# Fitting a minibinder to an Actinopolyspora restriction endonuclease

This site on a restriction endonuclease from Actinopolyspora mixes greasy helices with loops bearing aromatic, acidic and basic side chains. A binder must cover the nonpolar surface while compensating any polar groups it takes away from water.

Target sequence: MATFSFDSFAAWALPLRSNTTRGLAAEYLVAHAVGGDLSQPRDEWGNHDTVTADGITVEVKSGAYLQAWTQSAPSTIVYTGLRGKWLGEQGIYLDGPREYRSQAYVFAAHTTTDPDRYDALDPGQWEFRVLGRSRLVALNQDSISLTRLQQLHPEPIAYRDLSAAVRDVSFA

Starting 70-residue minibinder: SREELEKELEKLLARYGRSTKIFKINMAKVEENAEDEDAEDTRQDIIRKYQKFLVVFPLRLFGLLQALNQ

In silico complex, binder last:
Amino acid sequence: MATFSFDSFAAWALPLRSNTTRGLAAEYLVAHAVGGDLSQPRDEWGNHDTVTADGITVEVKSGAYLQAWTQSAPSTIVYTGLRGKWLGEQGIYLDGPREYRSQAYVFAAHTTTDPDRYDALDPGQWEFRVLGRSRLVALNQDSISLTRLQQLHPEPIAYRDLSAAVRDVSFA
Amino acid sequence: SREELEKELEKLLARYGRSTKIFKINMAKVEENAEDEDAEDTRQDIIRKYQKFLVVFPLRLFGLLQALNQ
């Protein structure tokens, strides 16, 4: 009797190189790492990408060197949309300024450049860096490049250390 | 049971309708405020959120339909 896996189906059917699908993969990996509630469906109209078991609100930004289209060189990575308007009850945007809405920001870079090895659900293919909201307020920018993040934090954070890193930037 | 799966399907379809309604309301709101300096950024945020929903919804629907076919 054949047993079919969702993972095999998803890998075959999803355009995992697309920015949207890869972004969802990064959100899933981070939520898993920080003890986010994976028992509930994703809230597409929420203010935060996940909330840790300790109640820390988290935003996940992702980028990759490999894209779904033909490339002459690896893509540069710039994380945009760091600020956003608050969503109210019912998921409707509120009047008011765009703000850094989350307490912690996880910046994920998918670093694999070999298309034959590409796997957006492999945590080992990602590098992570974390900034707290107070640090972003001081930078006061809507975007930040991977190069700038590397200057601030030369060593990426391993997947297994993400929960501690998110706590550190939120309680420091 | 089949009855539980059919209820989950109805919930999923209703959720699709609600998410689409929210998208339309937010798009109408940003267009009413098109003169705001942040209108284009907000418009792109709305579109990105809905695009992520549109990736996820067919996977959930496919899984439920597959289970109902058992």
């Amino acid at each position: 009797m054949a047993t079919f896996s969702f993972d095999s189906f998803a890998a075959w059917a999803l355009p995992l190189r697309s920015n949207t699908t890869r972004g969802l993969a990064a959100e899933y990996l981070v939520a898993h790492a920080v003890g986010g509630d994976l028992s509930q469906p994703r809230d597409e109209w929420g203010n935060h990408d996940t909330v840790t078991a300790d109640g820390i609100t988290v935003e996940v930004k992702s980028g990759a060197y490999l894209q779904a289209w033909t490339q002459s060189a690896p893509s540069t990575i710039v994380y945009t949309g760091l600020r956003g308007k608050w969503l109210g009850e019912q998921g409707i945007y509120l009047d008011g300024p765009r703000e850094y809405r989350s307490q912690a920001y996880v910046f994920a870079a998918h670093t694999t450049t070999d298309p034959d090895r590409y796997d957006a659900l492999d945590p080992g293919q990602w590098e992570f860096r974390v900034l707290g909201r107070s640090r972003l307020v001081a930078l006061n920018q809507d975007s930040i490049s991977l190069t700038r993040l590397q200057q601030l934090h030369p060593e990426p954070i391993a997947y297994r250390d993400l929960s501690a890193a998110v706590r550190d930037v939120s309680f420091a | 049971s089949r009855e539980e799966l059919e209820k989950e399907l109805e919930k999923l379809l209703a959720r699709y309708g609600r998410s689409t309604k929210i998208f339309k309301i937010n798009m109408a709101k940003v267009e009413e405020n098109a003169e705001d300096e942040d209108a284009e950024d907000t418009r792109q945020d709305i579109i990105r959120k809905y695009q992520k929903f549109l990736v996820v919804f067919p996977l959930r629907l496919f899984g439920l339909l597959q289970a109902l076919n058992q």

The structures and the effect of every swap are computed rather than measured. Each candidate is compared with the parent sequence, the best design so far. Swaps are always in the binder.

## I46V and V55I

Keep, cut or indifferent: what is the call on I46V and V55I in helix 2?

Indifferent; predicted binding is flat, so the parent sequence stands. The smaller V46 still rests against target W45 and Y93. I55 adds target T21 to its neighbours T20 and L24, without evident benefit.

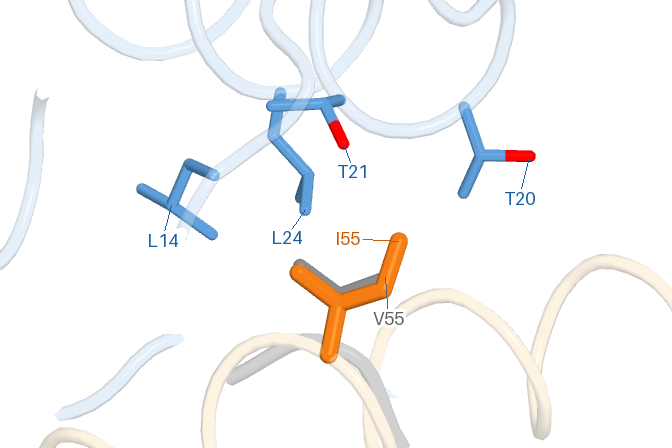
V55I near target L14, T20, T21 and L24, with the old side chain gray, the new one orange and target residues blue. Each close-up shows one of several predicted models, with close polar atoms joined by dashes; only those that persist from model to model count as bonds in the text.

## R15L, I46L and R60E

Do R15L in helix 1 and I46L and R60E in helix 2 improve binding?

No, they are predicted to be roughly neutral and are dropped. L15 gives up a salt bridge to target E44 and a hydrogen bond to target R42's backbone. L46 still meets target W45 and Y93, while E60 loosens contact with target P41. The contacts do not explain why these losses cost so little.

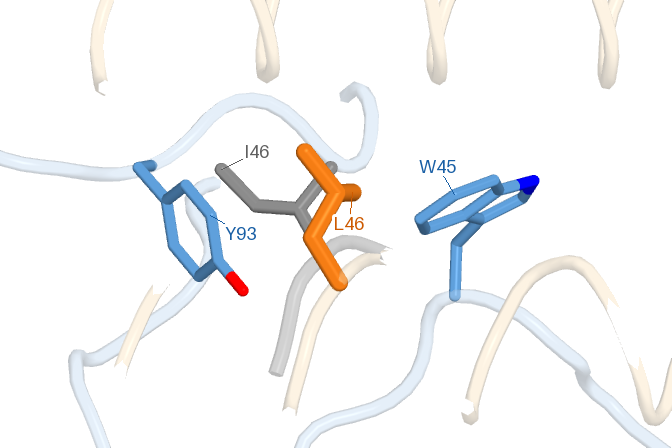
I46L beside target W45 and Y93.

## D38E and I46T

What happens when the binder carries D38E in its loop and I46T in helix 2?

Predicted binding improves, and both swaps carry forward. T46 stays against target W45 and gains a hydrogen bond to target Y93. E38 still touches target R98 but loses the salt bridge to target K85. Threonine, offering both a methyl and a hydroxyl, plausibly suits this aromatic but partly polar spot, though neither swap is isolated.

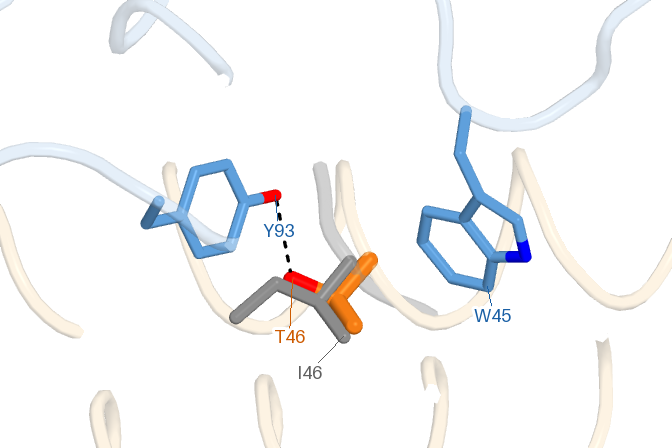
I46T beside target W45 and Y93.

## D41N and Y50S

Should we worry about D41N and Y50S in helix 2, or not?

Yes, binding is predicted to worsen greatly, and both are dropped. In the parent sequence, D41 lies against target R98 and Y50 against target W45. Removing a charge and an aromatic ring could undermine both contacts, but the candidate cannot be placed reliably, so the cause is uncertain.

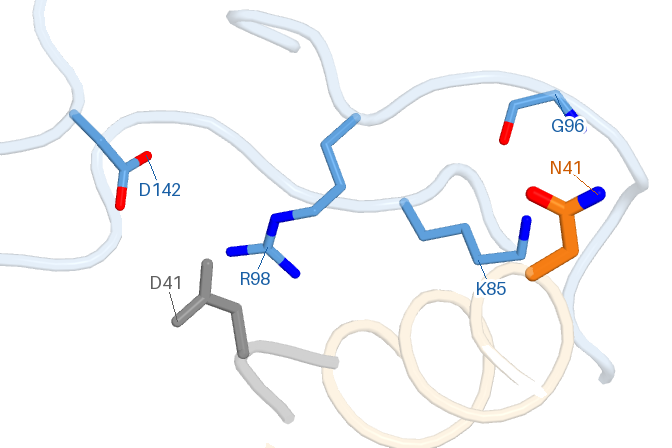
D41N laid onto the parent's pose, near target K85, R98 and D142.

## F23W and N26D

Do F23W and N26D in helix 1 strengthen, weaken or preserve binding?

They weaken it greatly, by this prediction, and are discarded. Binder F23 originally touches target W45, while N26 hydrogen-bonds to the target backbone at G91 and Y93. Tryptophan may crowd the site, and aspartate lacks asparagine's donor group. No dependable structure emerges to check either idea.

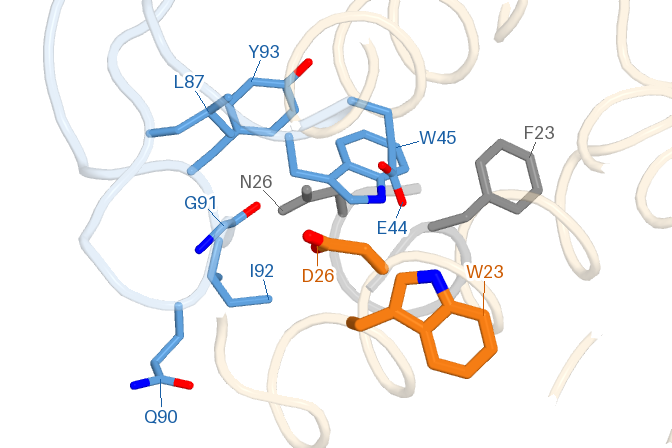
F23W and N26D laid onto the parent's pose, near target W45, G91, I92 and Y93.

## D41W

What is the call on D41W in helix 2: keep, cut or indifferent?

Cut; predicted binding worsens. The swap removes an acid near target D142 and spreads contact from target R98 to G84 and K85. However, binder I22 and K29 lose touch with target I92, even as N26 gains it. Perhaps the ring shifts the fit, or a negative charge beside target R98 is worth more than extra surface.

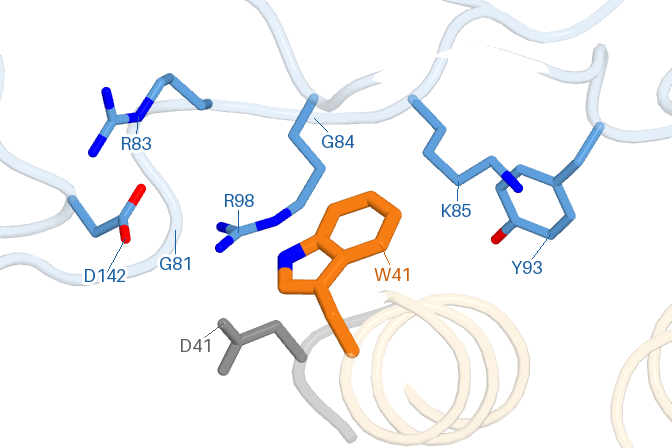
D41W among target G84, K85, R98 and D142.

## S19V, E38N and V56Y

Do S19V in helix 1, E38N in the loop and V56Y in helix 2 improve binding?

No, the prediction is about level, and none is kept. V19 loses serine's hydrogen bond to target E44, while Y56 leaves target L24 to hydrogen-bond with target E44 and the R42 backbone. N38 stays against target R98. Gains and losses may cancel.

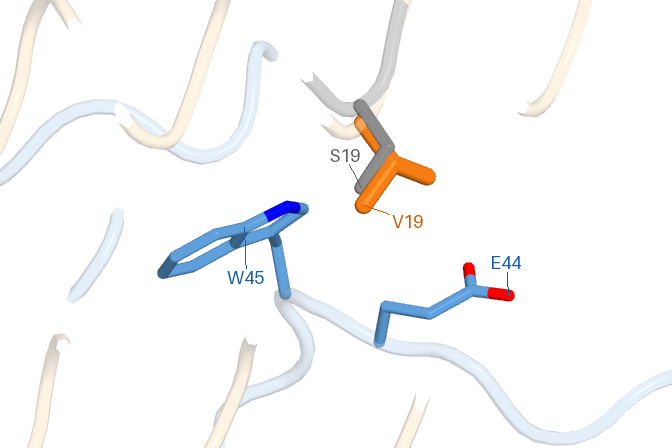
S19V beside target E44 and W45.

## D45E

What happens to binding with D45E in helix 2?

It is predicted to improve, and E45 joins the parent sequence. Aspartate forms a salt bridge with target R98; glutamate, one methylene longer, reaches both R98 and R101. This lone swap earns the credit, probably through better pairing with the basic patch. Binder K49 also regains contact with target L87.

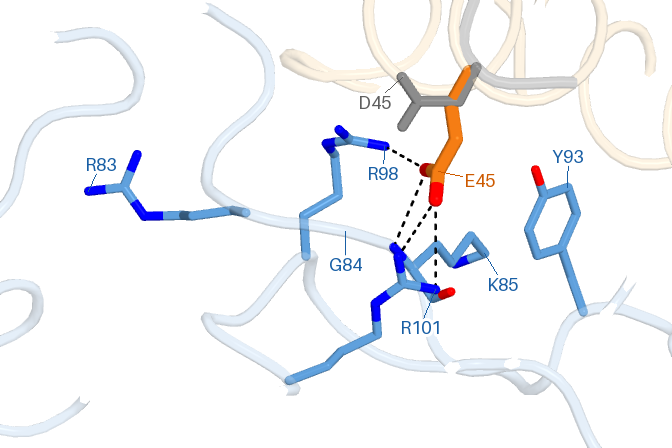
D45E near target K85, Y93, R98 and R101.

## E38D and T46V

Are E38D in the loop and T46V in helix 2 any cause for concern?

Yes, predicted binding worsens, so the parent sequence stands. D38 remains against target R98. Valine mimics threonine's shape and still touches target W45 and Y93, but lacks the hydroxyl that bonds to Y93. That loss is a plausible cause, although binder T42 also loses contacts and the swaps are not separated.

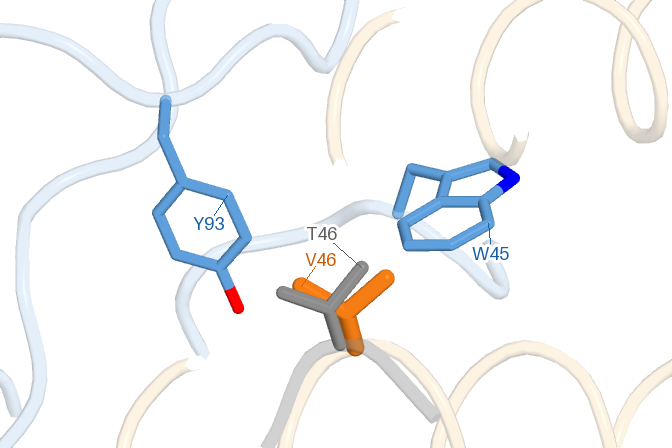
T46V beside target W45 and Y93.

## K52S and V55F

At a best estimate, do K52S and V55F in helix 2 strengthen, weaken or preserve binding?

They weaken it, as modelled, and are dropped. K52 lies along target T20, L24 and R42 and pairs its charge with target E27; serine offers only a hydrogen bond to R42. F55 reaches further, to target L14, P15 and T21. Either that extra surface cannot replace lysine's contacts, it seems, or the ring itself fits poorly.

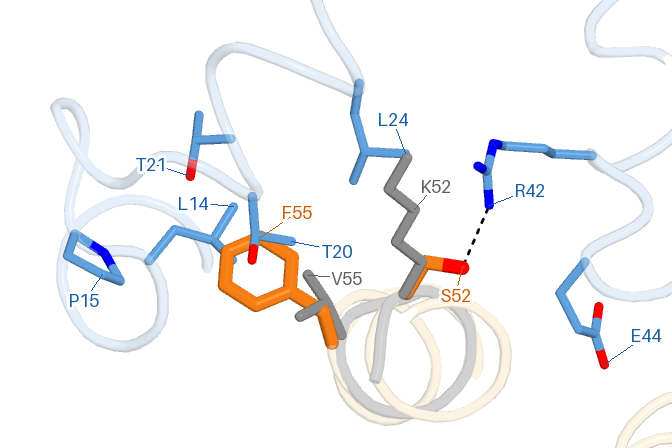
K52S and V55F near target L14, T20, L24 and R42.

## E38D, K49R and P58K

Keep, cut or indifferent: E38D in the loop, with K49R and P58K in helix 2?

Keep all three; predicted binding improves. R49 loses contact with target L87 but hydrogen-bonds to the target backbone at E44 as well as G46, as arginine's multiple donors allow. K58 reaches target L14, where proline has no lasting contact, and removing proline may steady the helix. D38 still touches target R98. No single swap can claim the gain.

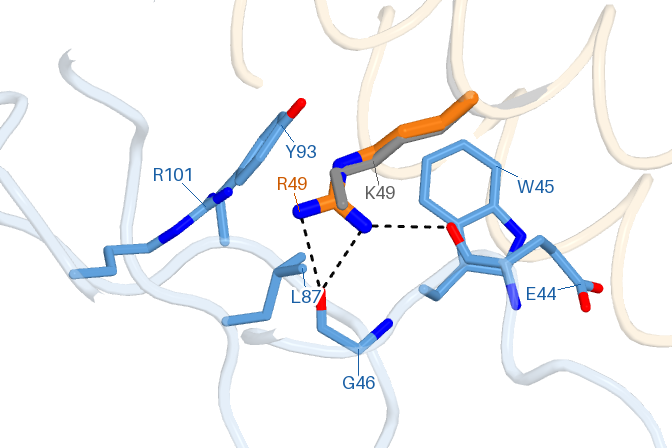
K49R near target E44, W45, G46 and R101.

## I22G, D38E and R60V

Do I22G in helix 1, D38E in the loop and R60V in helix 2 improve binding?

No, predicted binding is far worse, and all are dropped. I22 nestles against target W45, G91 and I92, whereas glycine only grazes the target. E38 adds contact with target K85, and V60 loses a faint one with target P41. Glycine is the likeliest culprit, since it removes nonpolar bulk and tends to destabilize helices.

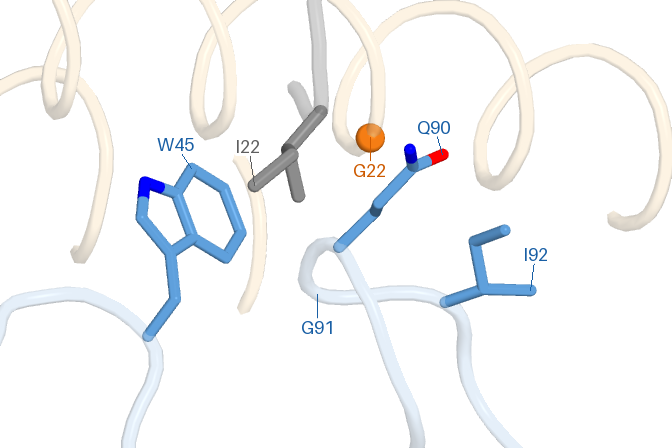
I22G beside target W45, Q90, G91 and I92.

## R18I and E45K

What happens when the binder carries R18I in helix 1 and E45K in helix 2?

Predicted binding deteriorates sharply, and neither is kept. R18 only brushes target Q90, but E45 pairs with target R98 and R101, which would probably repel lysine. This remains an inference, because the candidate has no trustworthy placement.

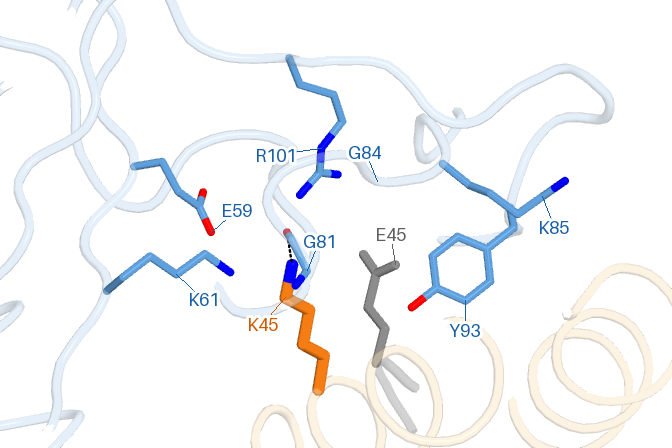
E45K laid onto the parent's pose, near target K85, Y93 and R101.

## T42E

Need we worry about T42E in helix 2?

No, it is predicted to leave binding about the same, and the parent sequence stays. E42 replaces threonine's hydrogen bond to target R98 with a salt bridge, but binder E45 loses its own bridge to that arginine. The acids may be competing for one partner.

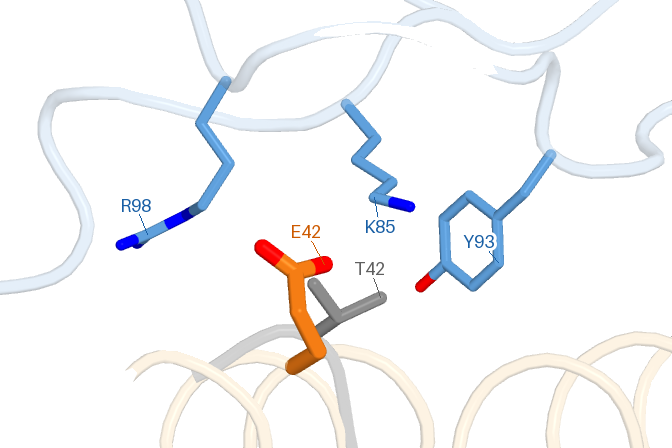
T42E near target K85, Y93 and R98.

## R18E, N26D and R49T

Do R18E and N26D in helix 1, with R49T in helix 2, strengthen, weaken or preserve binding?

They weaken it, by this prediction, and are dropped. E18 loses a glancing contact with target Q90. D26 keeps the hydrogen bond to target Y93's backbone but loses that to G91. T49 touches target W45 without bonding to E44 or G46. Missing donors for the target backbone may explain the decline.

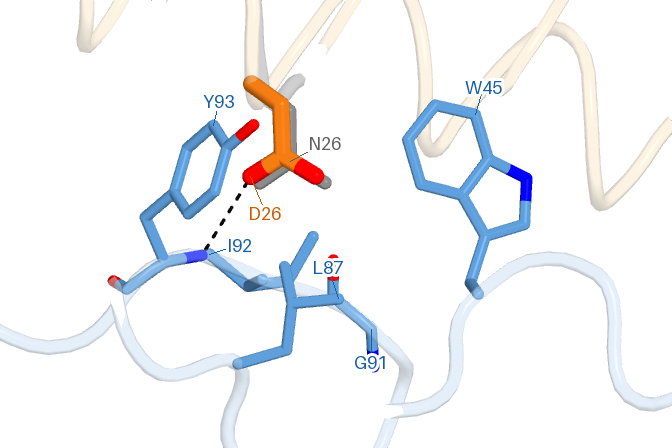
N26D near target G91, I92 and Y93.

## The design with D45E, I46T, K49R and P58K

The best design carries these four swaps, with position 38 back at aspartate. Its modelled interface is confident, and its predicted binding is far better than at the start.

Final sequence: SREELEKELEKLLARYGRSTKIFKINMAKVEENAEDEDAEDTRQETIRRYQKFLVVFKLRLFGLLQALNQ

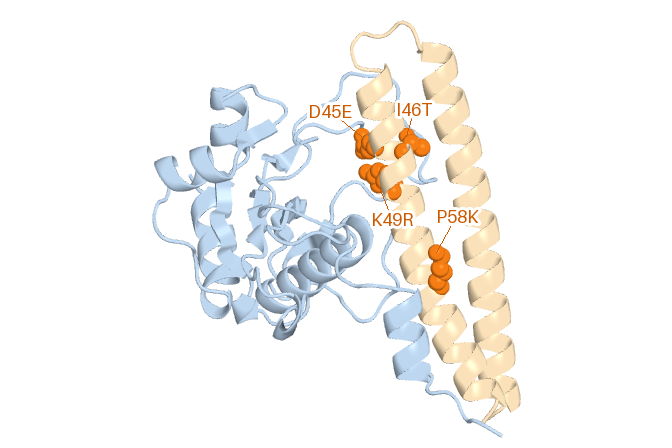
The final complex, with the target pale blue, the binder pale orange and side chains that differ from the start as orange spheres.

## What this target wants

The predictions favor glutamate at binder position 45, long enough to reach target R98 and R101. With less certainty, since these positions change alongside others, they favor hydrogen-bonding side chains facing the target's loops: T46 for target Y93, and N26 and R49 for the target backbone. They also favor nonpolar bulk at binder 22 against target W45, lysine at 52 beside target E27, and possibly lysine over proline at 58 near target L14.

In the binder, they argue against tryptophan at 41 and, from combined swaps, against a positive charge at 45, glycine at 22, aspartate at 26, and short side chains at 49, 50 or 52. Extra bulk or another acid brings no automatic gain, apparently because a new contact can displace an existing one.